The target was CdiI from Gammaproteobacteria.

Target sequence: MNIIYFWYGENGNKEPGCRSDVLSDDGLDLLACLFTDHGGQKYESSLAWLDEGLSRVNQVELGTLKVSDWSRDSWGVELKNGMARIYSLYDEDCSIAIALDDFKKALLGWEKFIQAG

Starting nanobody (VHH), numbered sequentially along the chain: QLQLVESGGGLVQPGGSLRLSCEASGSTFHIIEMAWYRQAPGKQRELVAWIADEDKRKYADSVKGRFTISRDNAKNTVYLQMNSLRPEDTAIYYCAATLLPSHGIHLHWGKGTPVTVSS

The two are predicted to dock like this:
Amino acid sequence: MNIIYFWYGENGNKEPGCRSDVLSDDGLDLLACLFTDHGGQKYESSLAWLDEGLSRVNQVELGTLKVSDWSRDSWGVELKNGMARIYSLYDEDCSIAIALDDFKKALLGWEKFIQAG
Amino acid sequence: QLQLVESGGGLVQPGGSLRLSCEASGSTFHIIEMAWYRQAPGKQRELVAWIADEDKRKYADSVKGRFTISRDNAKNTVYLQMNSLRPEDTAIYYCAATLLPSHGIHLHWGKGTPVTVSS
């Protein structure tokens, strides 16, 4: 799994972005869709929610929870059975599953990238 | 309407070189980044190289040191210089671009150009 993080936009209005090879059958980058979904708010306001997402990943990984869900405004992820299923809140057929460990690494990298900027 | 057209693929021997081109036309003003992906038969499409403004560039580990992505803004063209080619580099190579998003990332794809590395 390959993922990159980048900033785009002008000073004072910069936004974080990412691009991965976690693609739907139609070539939509579902991991990028989930990570950049800030619900119309500035990305900094979502840092606490990213920490909550990491906490839910850890709980499912450790077996403290059998299943958990972490959703944003238009995209979410279901965490169970060592897998992370990224899905659209508006299109039930739009989803992909990746290894939970891969999702955890990607989410950690995303949060670190945003915090360093 | 953004259009991406790849060229420069072909058959090459191991250790050889190829230079791929991706020419963008139409609504190119809002492109924020461009990338090369590749897809070998029976495999999922993988990110190979990425370029954005200010000469920021990144590569997949499998191609670091062998491939170089570059841009010619006057021609709206992105290149992939592929050196020291190996049989495992055999794939269809796709150009992709991201436009400035309103509600997420919008990917646009070219049709691809085939690359075969074989004796």
């Amino acid at each position: 799994m390959n993922i990159i993080y980048f900033w785009y936009g002008e000073n004072g209005n910069k936004e974080p972005g990412c691009r991965s090879d976690v693609l739907s059958d139609d070539g939509l980058d579902l991991l990028a869709c989930l990570f950049t979904d800030h619900g119309g708010q500035k990305y900094e306001s979502s840092l606490a929610w990213l920490d909550e997402g990491l906490s839910r990943v850890n709980q499912v990984e450790l077996g403290t929870l059998k299943v958990s869900d972490w959703s944003r405004d238009s995209w979410g992820v279901e965490l169970k059975n060592g897998m992370a299923r990224i899905y659209s809140l508006y299109d039930e057929d739009c989803s992909i599953a990746i290894a939970l460990d891969d999702f955890k690494k990607a989410l950690l990298g995303w949060e670190k990238f945003i915090q360093a900027g | 309407q953004l259009q991406l057209v790849e060229s420069g693929g072909g058959l090459v021997q191991p250790g050889g070189s190829l230079r791929l081109s991706c020419e963008a036309s139409g609504s190119t003003f809002h492109i924020i980044e461009m990338a090369w992906y590749r897809q070998a038969p029976g495999k999922q499409r993988e990110l190979v190289a990425w370029i954005a403004d200010e000469d920021k560039r990144k590569y997949a580990d499998s191609v670091k040191g062998r491939f170089t992505i570059s841009r010619d803004n006057a021609k709206n063209t992105v290149y992939l210089q592929m050196n020291s080619l190996r049989p495992e580099d055999t794939a269809i190579y796709y150009c992709a671009a991201t436009l400035l998003p309103s509600h997420g990332i919008h990917l646009h794809w070219g049709k691809g150009t085939p690359v075969t590395v074989s004796s």

Nothing here was measured in the laboratory: the structures and the effects on binding alike were computed predictions.

## Step 1: H103->A

The replacement H103->A, in the binder's CDR3 loop, came out behind the starting design in the prediction. It reduced an imidazole side chain to a methyl group. Neither sequence could be placed reliably on the target, so no contacts could explain the difference. The starting design remained the template, the best design so far and the basis for the next replacement.

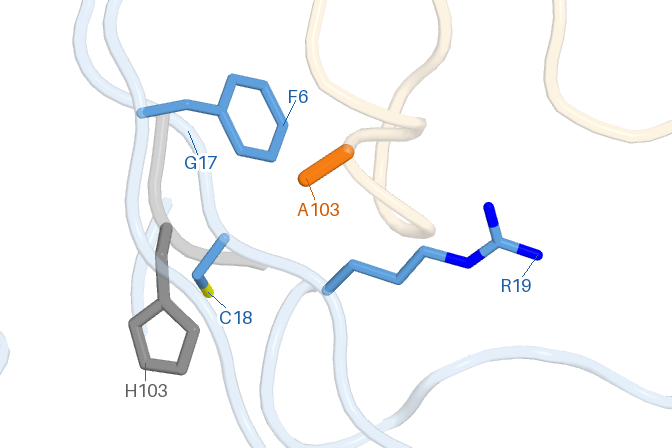
H103->A near target F6, G17, C18 and R19, with the old binder laid onto the new pose, the old side chain in gray, the new one in orange and target residues in blue. In every panel, a dashed line is a polar contact in that particular model; the discussion ignores those that don't recur across predictions.

## Step 2: P101->N

With P101->N, also in CDR3, predicted affinity rose sharply. The binder now settled into a defined position on the target, although N101 itself made no consistent contact. Proline restricts the backbone and lacks an amide hydrogen, so asparagine may have let the loop adopt a more suitable shape. This variant became the template.

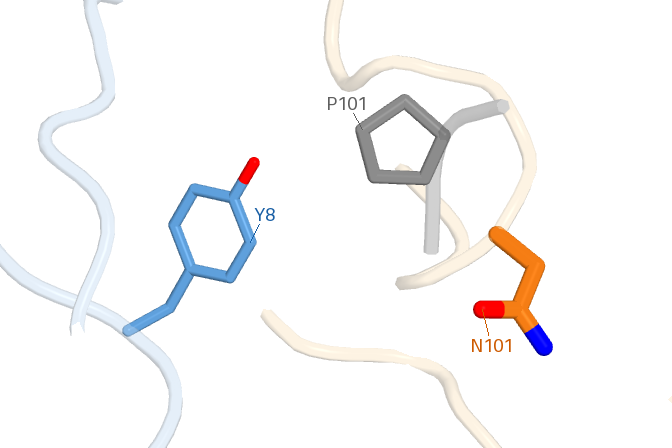
The binder's P101->N replacement, shown with target Y8.

## Step 3: I32->V

Predicted binding was reduced by I32->V in CDR1. Isoleucine had rested against target Y8. Valine touched both F6 and Y8, and binder A35 gained a contact with target R19. These added contacts did not explain the loss, though the shorter side chain may have fitted less snugly against Y8. The template kept I32.

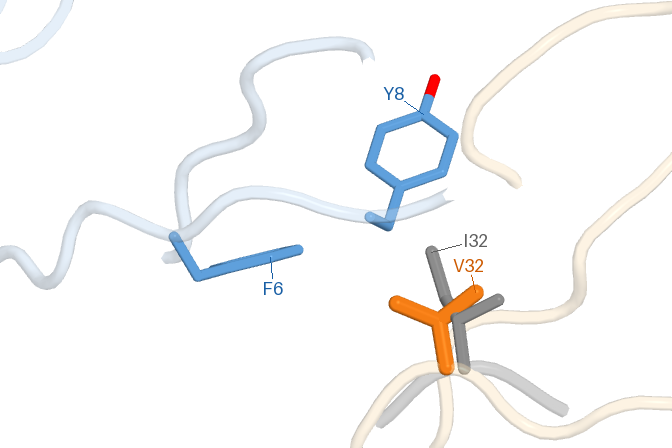
I32->V in the binder, beside target F6 and Y8.

## Step 4: H103->A

Tried on the template carrying N101, H103->A left predicted binding essentially unchanged. Neither histidine nor alanine held a steady contact with the target, which suggested that this side chain contributed little to the pose. The contrast with step 1 showed how an outcome can depend on the surrounding sequence. H103 was retained.

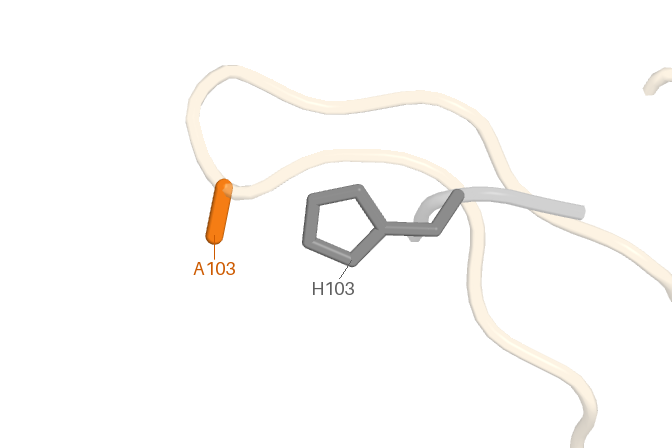
H103->A with the old binder laid onto the new pose and no target residue near enough to draw.

## Step 5: E33->W

The CDR1 replacement E33->W caused a large decrease in predicted affinity. Glutamate had lain against target F6 and formed a salt bridge with target R19. With tryptophan the binder took a different pose, in which W33 only grazed target S74 and W75. A bulky neutral ring cannot supply the negative charge that paired with the arginine, and this loss probably helped dislodge the binder. E33 stayed.

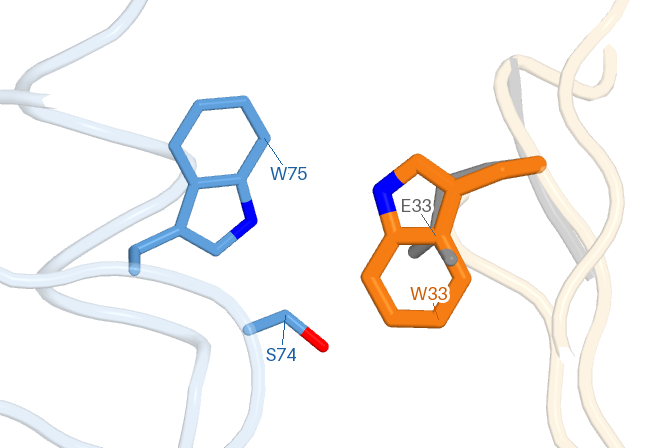
E33->W with target S74 and W75, the old binder superimposed on the new pose.

## Step 6: H30->L

The variant carrying H30->L in CDR1 was predicted to bind far more weakly and was set aside. H30 had made no lasting contact with the target, yet with leucine the binder had no dependable placement. The contacts offered no explanation, although an effect on the loop's shape was possible.

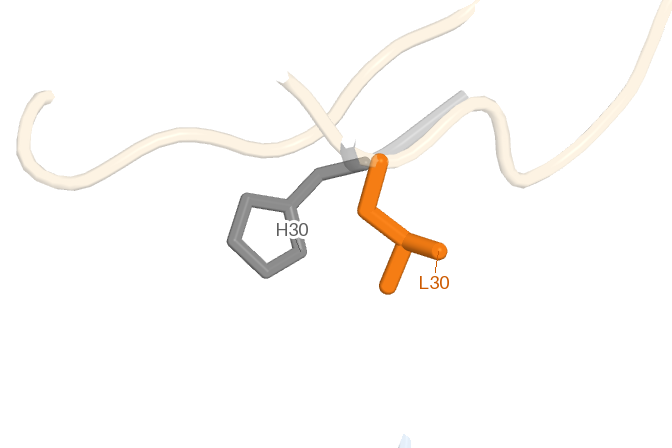
H30->L laid onto the earlier design's pose, with no target residue within drawing distance.

## Step 7: W50->L

Predicted affinity fell steeply with W50->L in CDR2. The tryptophan had spanned target I4, F6 and R19, while the leucine variant gave no reliable complex. A broad indole ring suits aliphatic and aromatic neighbours and can also lie against an arginine. Leucine is hydrophobic too, but probably could not cover the same surface. The template kept W50.

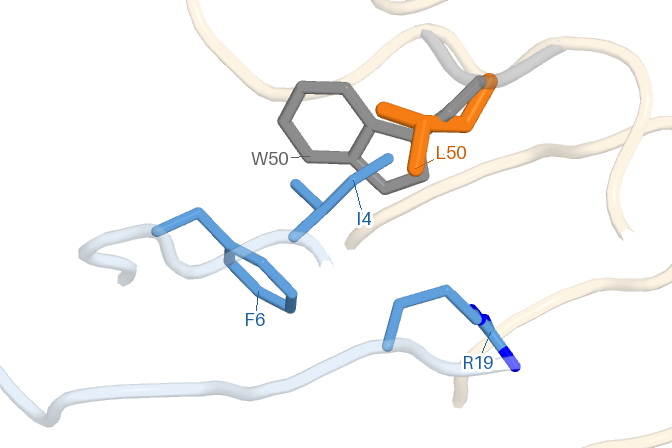
W50->L overlaid on the earlier pose, with target I4, F6 and R19.

## Step 8: K58->A

K58->A, in CDR2, came out behind in the prediction and was not kept. Alanine still touched target I4, as lysine had, but contacts shifted elsewhere. Binder E33 gained a hydrogen bond to target Y8, and binder L47 a backbone hydrogen bond to target N2. Meanwhile binder E33, Y37 and R45 lost their packing against target F6, R19 and L23, respectively, and binder E46 came near the similarly charged target D21. Looser packing and charge repulsion plausibly outweighed the new hydrogen bonds.

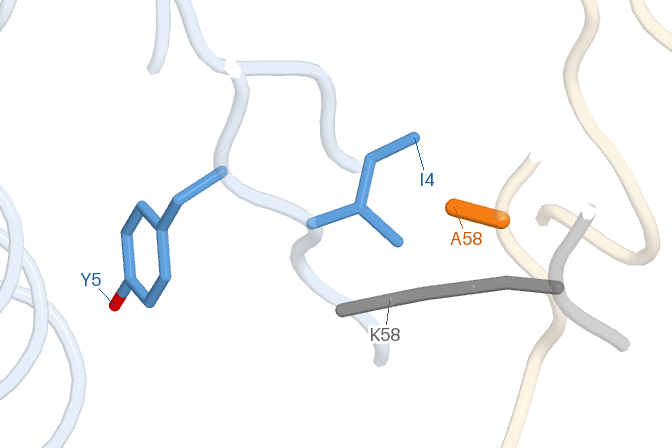
The binder's K58->A replacement next to target I4 and Y5.

## Step 9: L107->E

With L107->E in CDR3, predicted binding was greatly reduced. Leucine had only brushed target R19, G27 and D29, but the glutamate variant could not be positioned with confidence. An acid near D29 might have been repelled despite the nearby arginine, or the loop might have needed leucine's nonpolar shape. The template was unchanged.

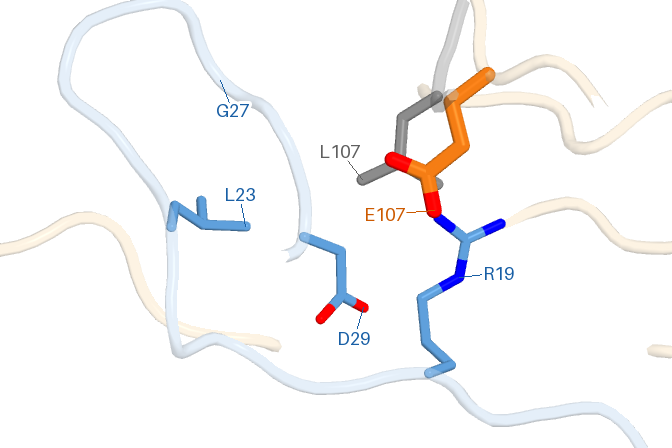
L107->E placed on the earlier pose, among target R19, L23, G27 and D29.

## Step 10: L107->V

L107->V brought a large fall in predicted affinity. Leucine's light contacts with target R19, G27 and D29 again gave way to an uncertain complex. Since valine is uncharged, repulsion could not account for both results at this position. A need for leucine's length and shape, perhaps to support CDR3, fitted them better. L107 stayed.

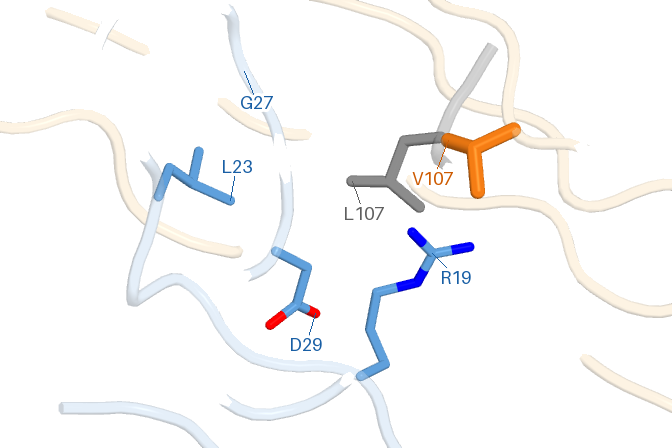
L107->V placed on the earlier pose, with target R19, L23, G27 and D29.

## Step 11: I105->V

The CDR3 variant I105->V was predicted to bind much more weakly. Neither residue touched the target consistently, but binder L47, in the framework, lost both its packing and its backbone hydrogen bond with target D21. Shortening the loop residue thus seemed to alter how another part of the binder sat. The replacement was dropped.

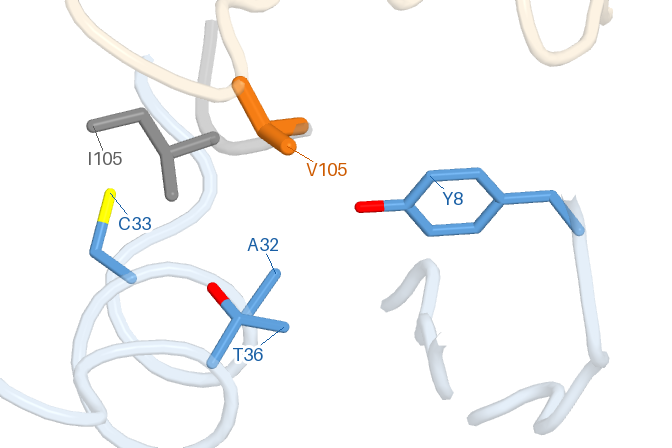
I105->V in the binder, with target Y8, A32, C33 and T36.

## Step 12: I32->W

Predicted affinity decreased sharply with I32->W in CDR1. Isoleucine had packed against target Y8, whereas tryptophan left the binder without a well-defined position. Aromatic rings can stack on a tyrosine, but they need room and a suitable angle, and the indole may have had neither. I32 was retained.

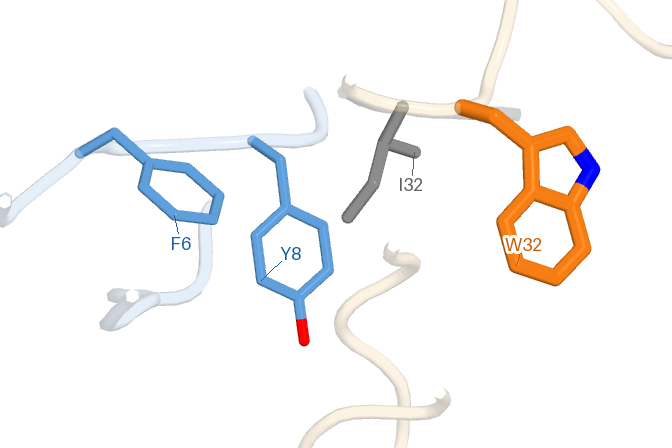
I32->W superimposed on the earlier pose, beside target F6 and Y8.

## Step 13: I32->Y

I32->Y came out far behind the template in the prediction and was discarded. In place of the isoleucine contact with target Y8, there was again no trustworthy interface. With valine, tryptophan and tyrosine all behind, the position appeared to prefer a medium aliphatic side chain, and to tolerate trimming better than aromatic bulk.

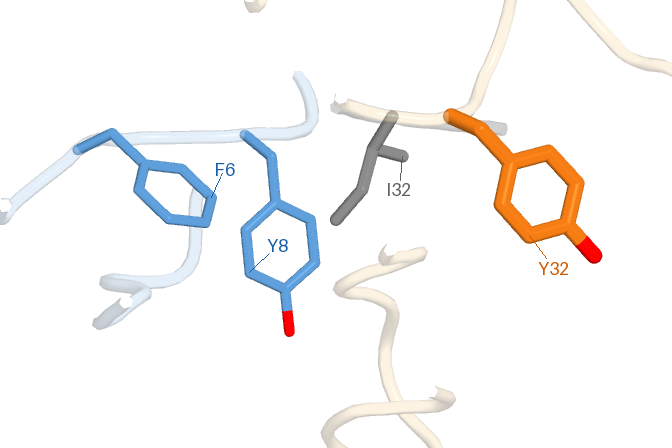
I32->Y laid onto the earlier pose, with target F6 and Y8.

## Step 14: W50->Y

The CDR2 replacement W50->Y greatly reduced predicted binding. Tyrosine kept an aromatic ring where tryptophan had met target I4, F6 and R19, yet no convincing pose emerged. Together with the leucine result, this suggested that the size and shape of the indole mattered, beyond its being hydrophobic or aromatic. W50 remained.

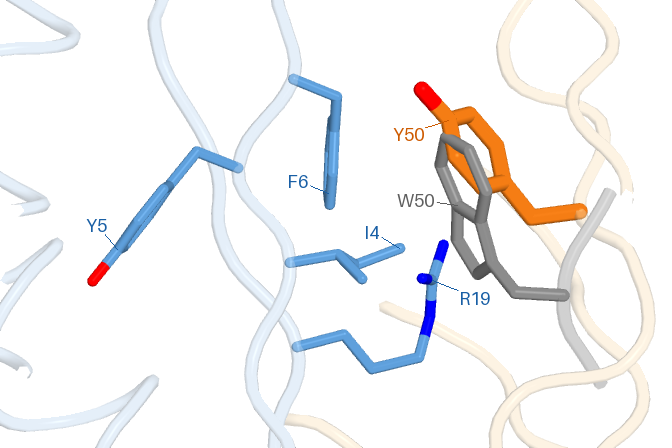
The binder's W50->Y replacement, with target I4, Y5, F6 and R19.

## Step 15: I105->F

With I105->F in CDR3, predicted affinity fell by a wide margin. Isoleucine had lacked a stable target contact, and phenylalanine left the whole binder's placement uncertain. The contacts did not reveal why, but a rigid ring may have been too bulky here. The template stayed as it was.

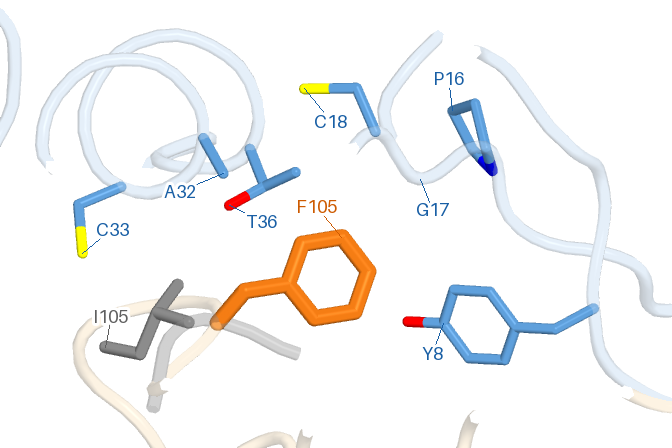
I105->F in the binder, with target residues including Y8, P16, C18 and C33.

## Step 16: I105->L

Predicted affinity increased with I105->L. Where isoleucine had made no steady contact, leucine packed against target Y8. The two side chains are isomers, but leucine branches one carbon farther from the backbone. That geometry probably brought its methyl groups against the tyrosine ring without adding bulk. This variant, carrying N101 and L105, became the template.

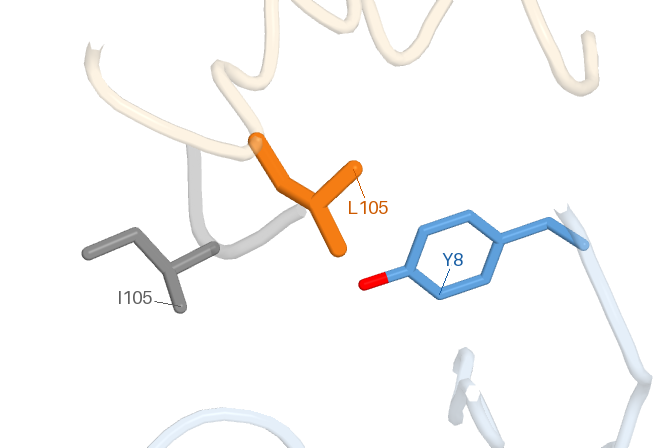
I105->L beside target Y8, with the old binder laid onto the new pose.

## Step 17: L105->Y

The L105->Y variant was predicted to bind far more weakly than the new template. Leucine had leaned on target Y8, while tyrosine yielded no reliable pose. This echoed the phenylalanine result and supported the inference that the position had room for a branched aliphatic chain but accommodated a ring poorly. L105 was kept.

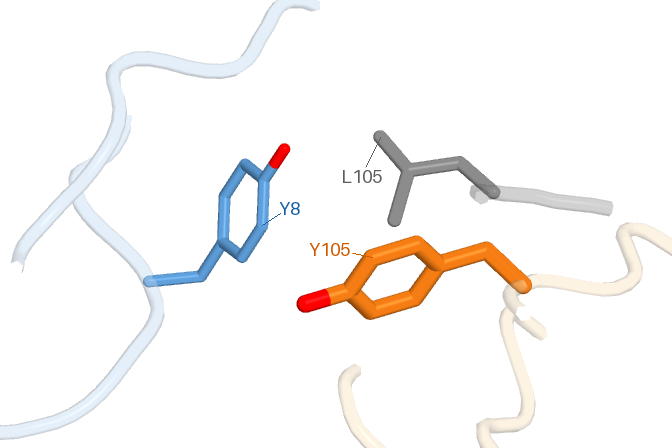
L105->Y overlaid on the earlier pose, next to target Y8.

## Step 18: E33->R

E33->R, in CDR1, sent predicted affinity down steeply and was not adopted. Glutamate had touched target F6 and paired with target R19, but with arginine the binder found no assured position. In the template's pose, this replacement would have brought positive charges together. Like the tryptophan variant, it pointed to a need for an acidic partner for R19.

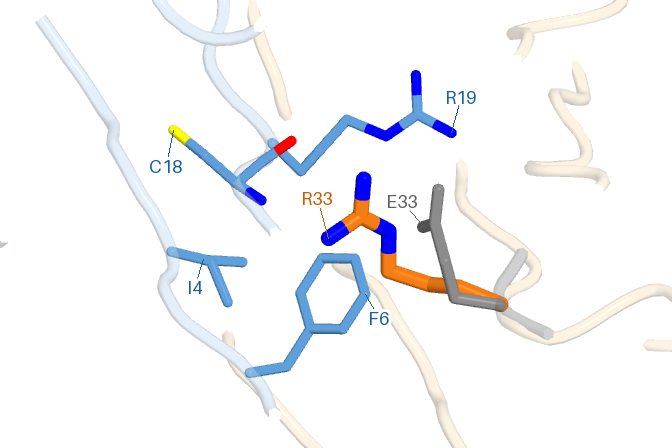
E33->R laid onto the earlier pose, with target I4, F6, C18 and R19.

## What the predictions favored

The best design combined P101->N with I105->L. It had a confidently modelled interface and was predicted to bind far more tightly than the starting design.

Best design: QLQLVESGGGLVQPGGSLRLSCEASGSTFHIIEMAWYRQAPGKQRELVAWIADEDKRKYADSVKGRFTISRDNAKNTVYLQMNSLRPEDTAIYYCAATLLNSHGLHLHWGKGTPVTVSS

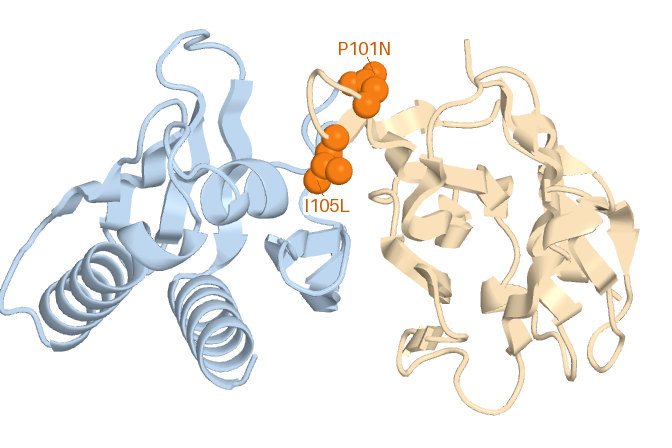
The whole final complex, with the target in pale blue, the binder in pale orange and the side chains from P101->N and I105->L as orange spheres.

The predictions favored a binder that covered the target's strand residues I4, F6, Y8 and R19 with closely fitted side chains. Target R19 took a salt bridge from binder E33 and a hydrogen bond from binder T98. The broad ring of binder W50 lay across target I4, F6 and R19, with binder K58 also against I4. Target Y8 was best served by medium aliphatic side chains, supplied by binder I32, L100 and L105.

The framework extended the interface onto the target's loops, though these positions were not varied. Binder Y37 packed against target R19, D21 and L23 and hydrogen bonded to the S20 backbone. Binder L47 met target N2, I4, R19 and D21, with a backbone hydrogen bond to D21. Binder R45 and W109 rested on target L23, and W109 also hydrogen bonded to the target's G27 backbone.

Among binder residues with little or no direct contact, the predictions preferred asparagine to proline at 101, and favored keeping H30 and L107. They disfavored removing the acid at 33, shrinking the tryptophan at 50, cutting lysine 58 back to alanine, putting aromatic rings at 32 or 105, and using valine at 32, 105 or 107. Overall, predicted binding was best with a negative charge facing target R19 and nonpolar side chains matched to their sites in both length and branching.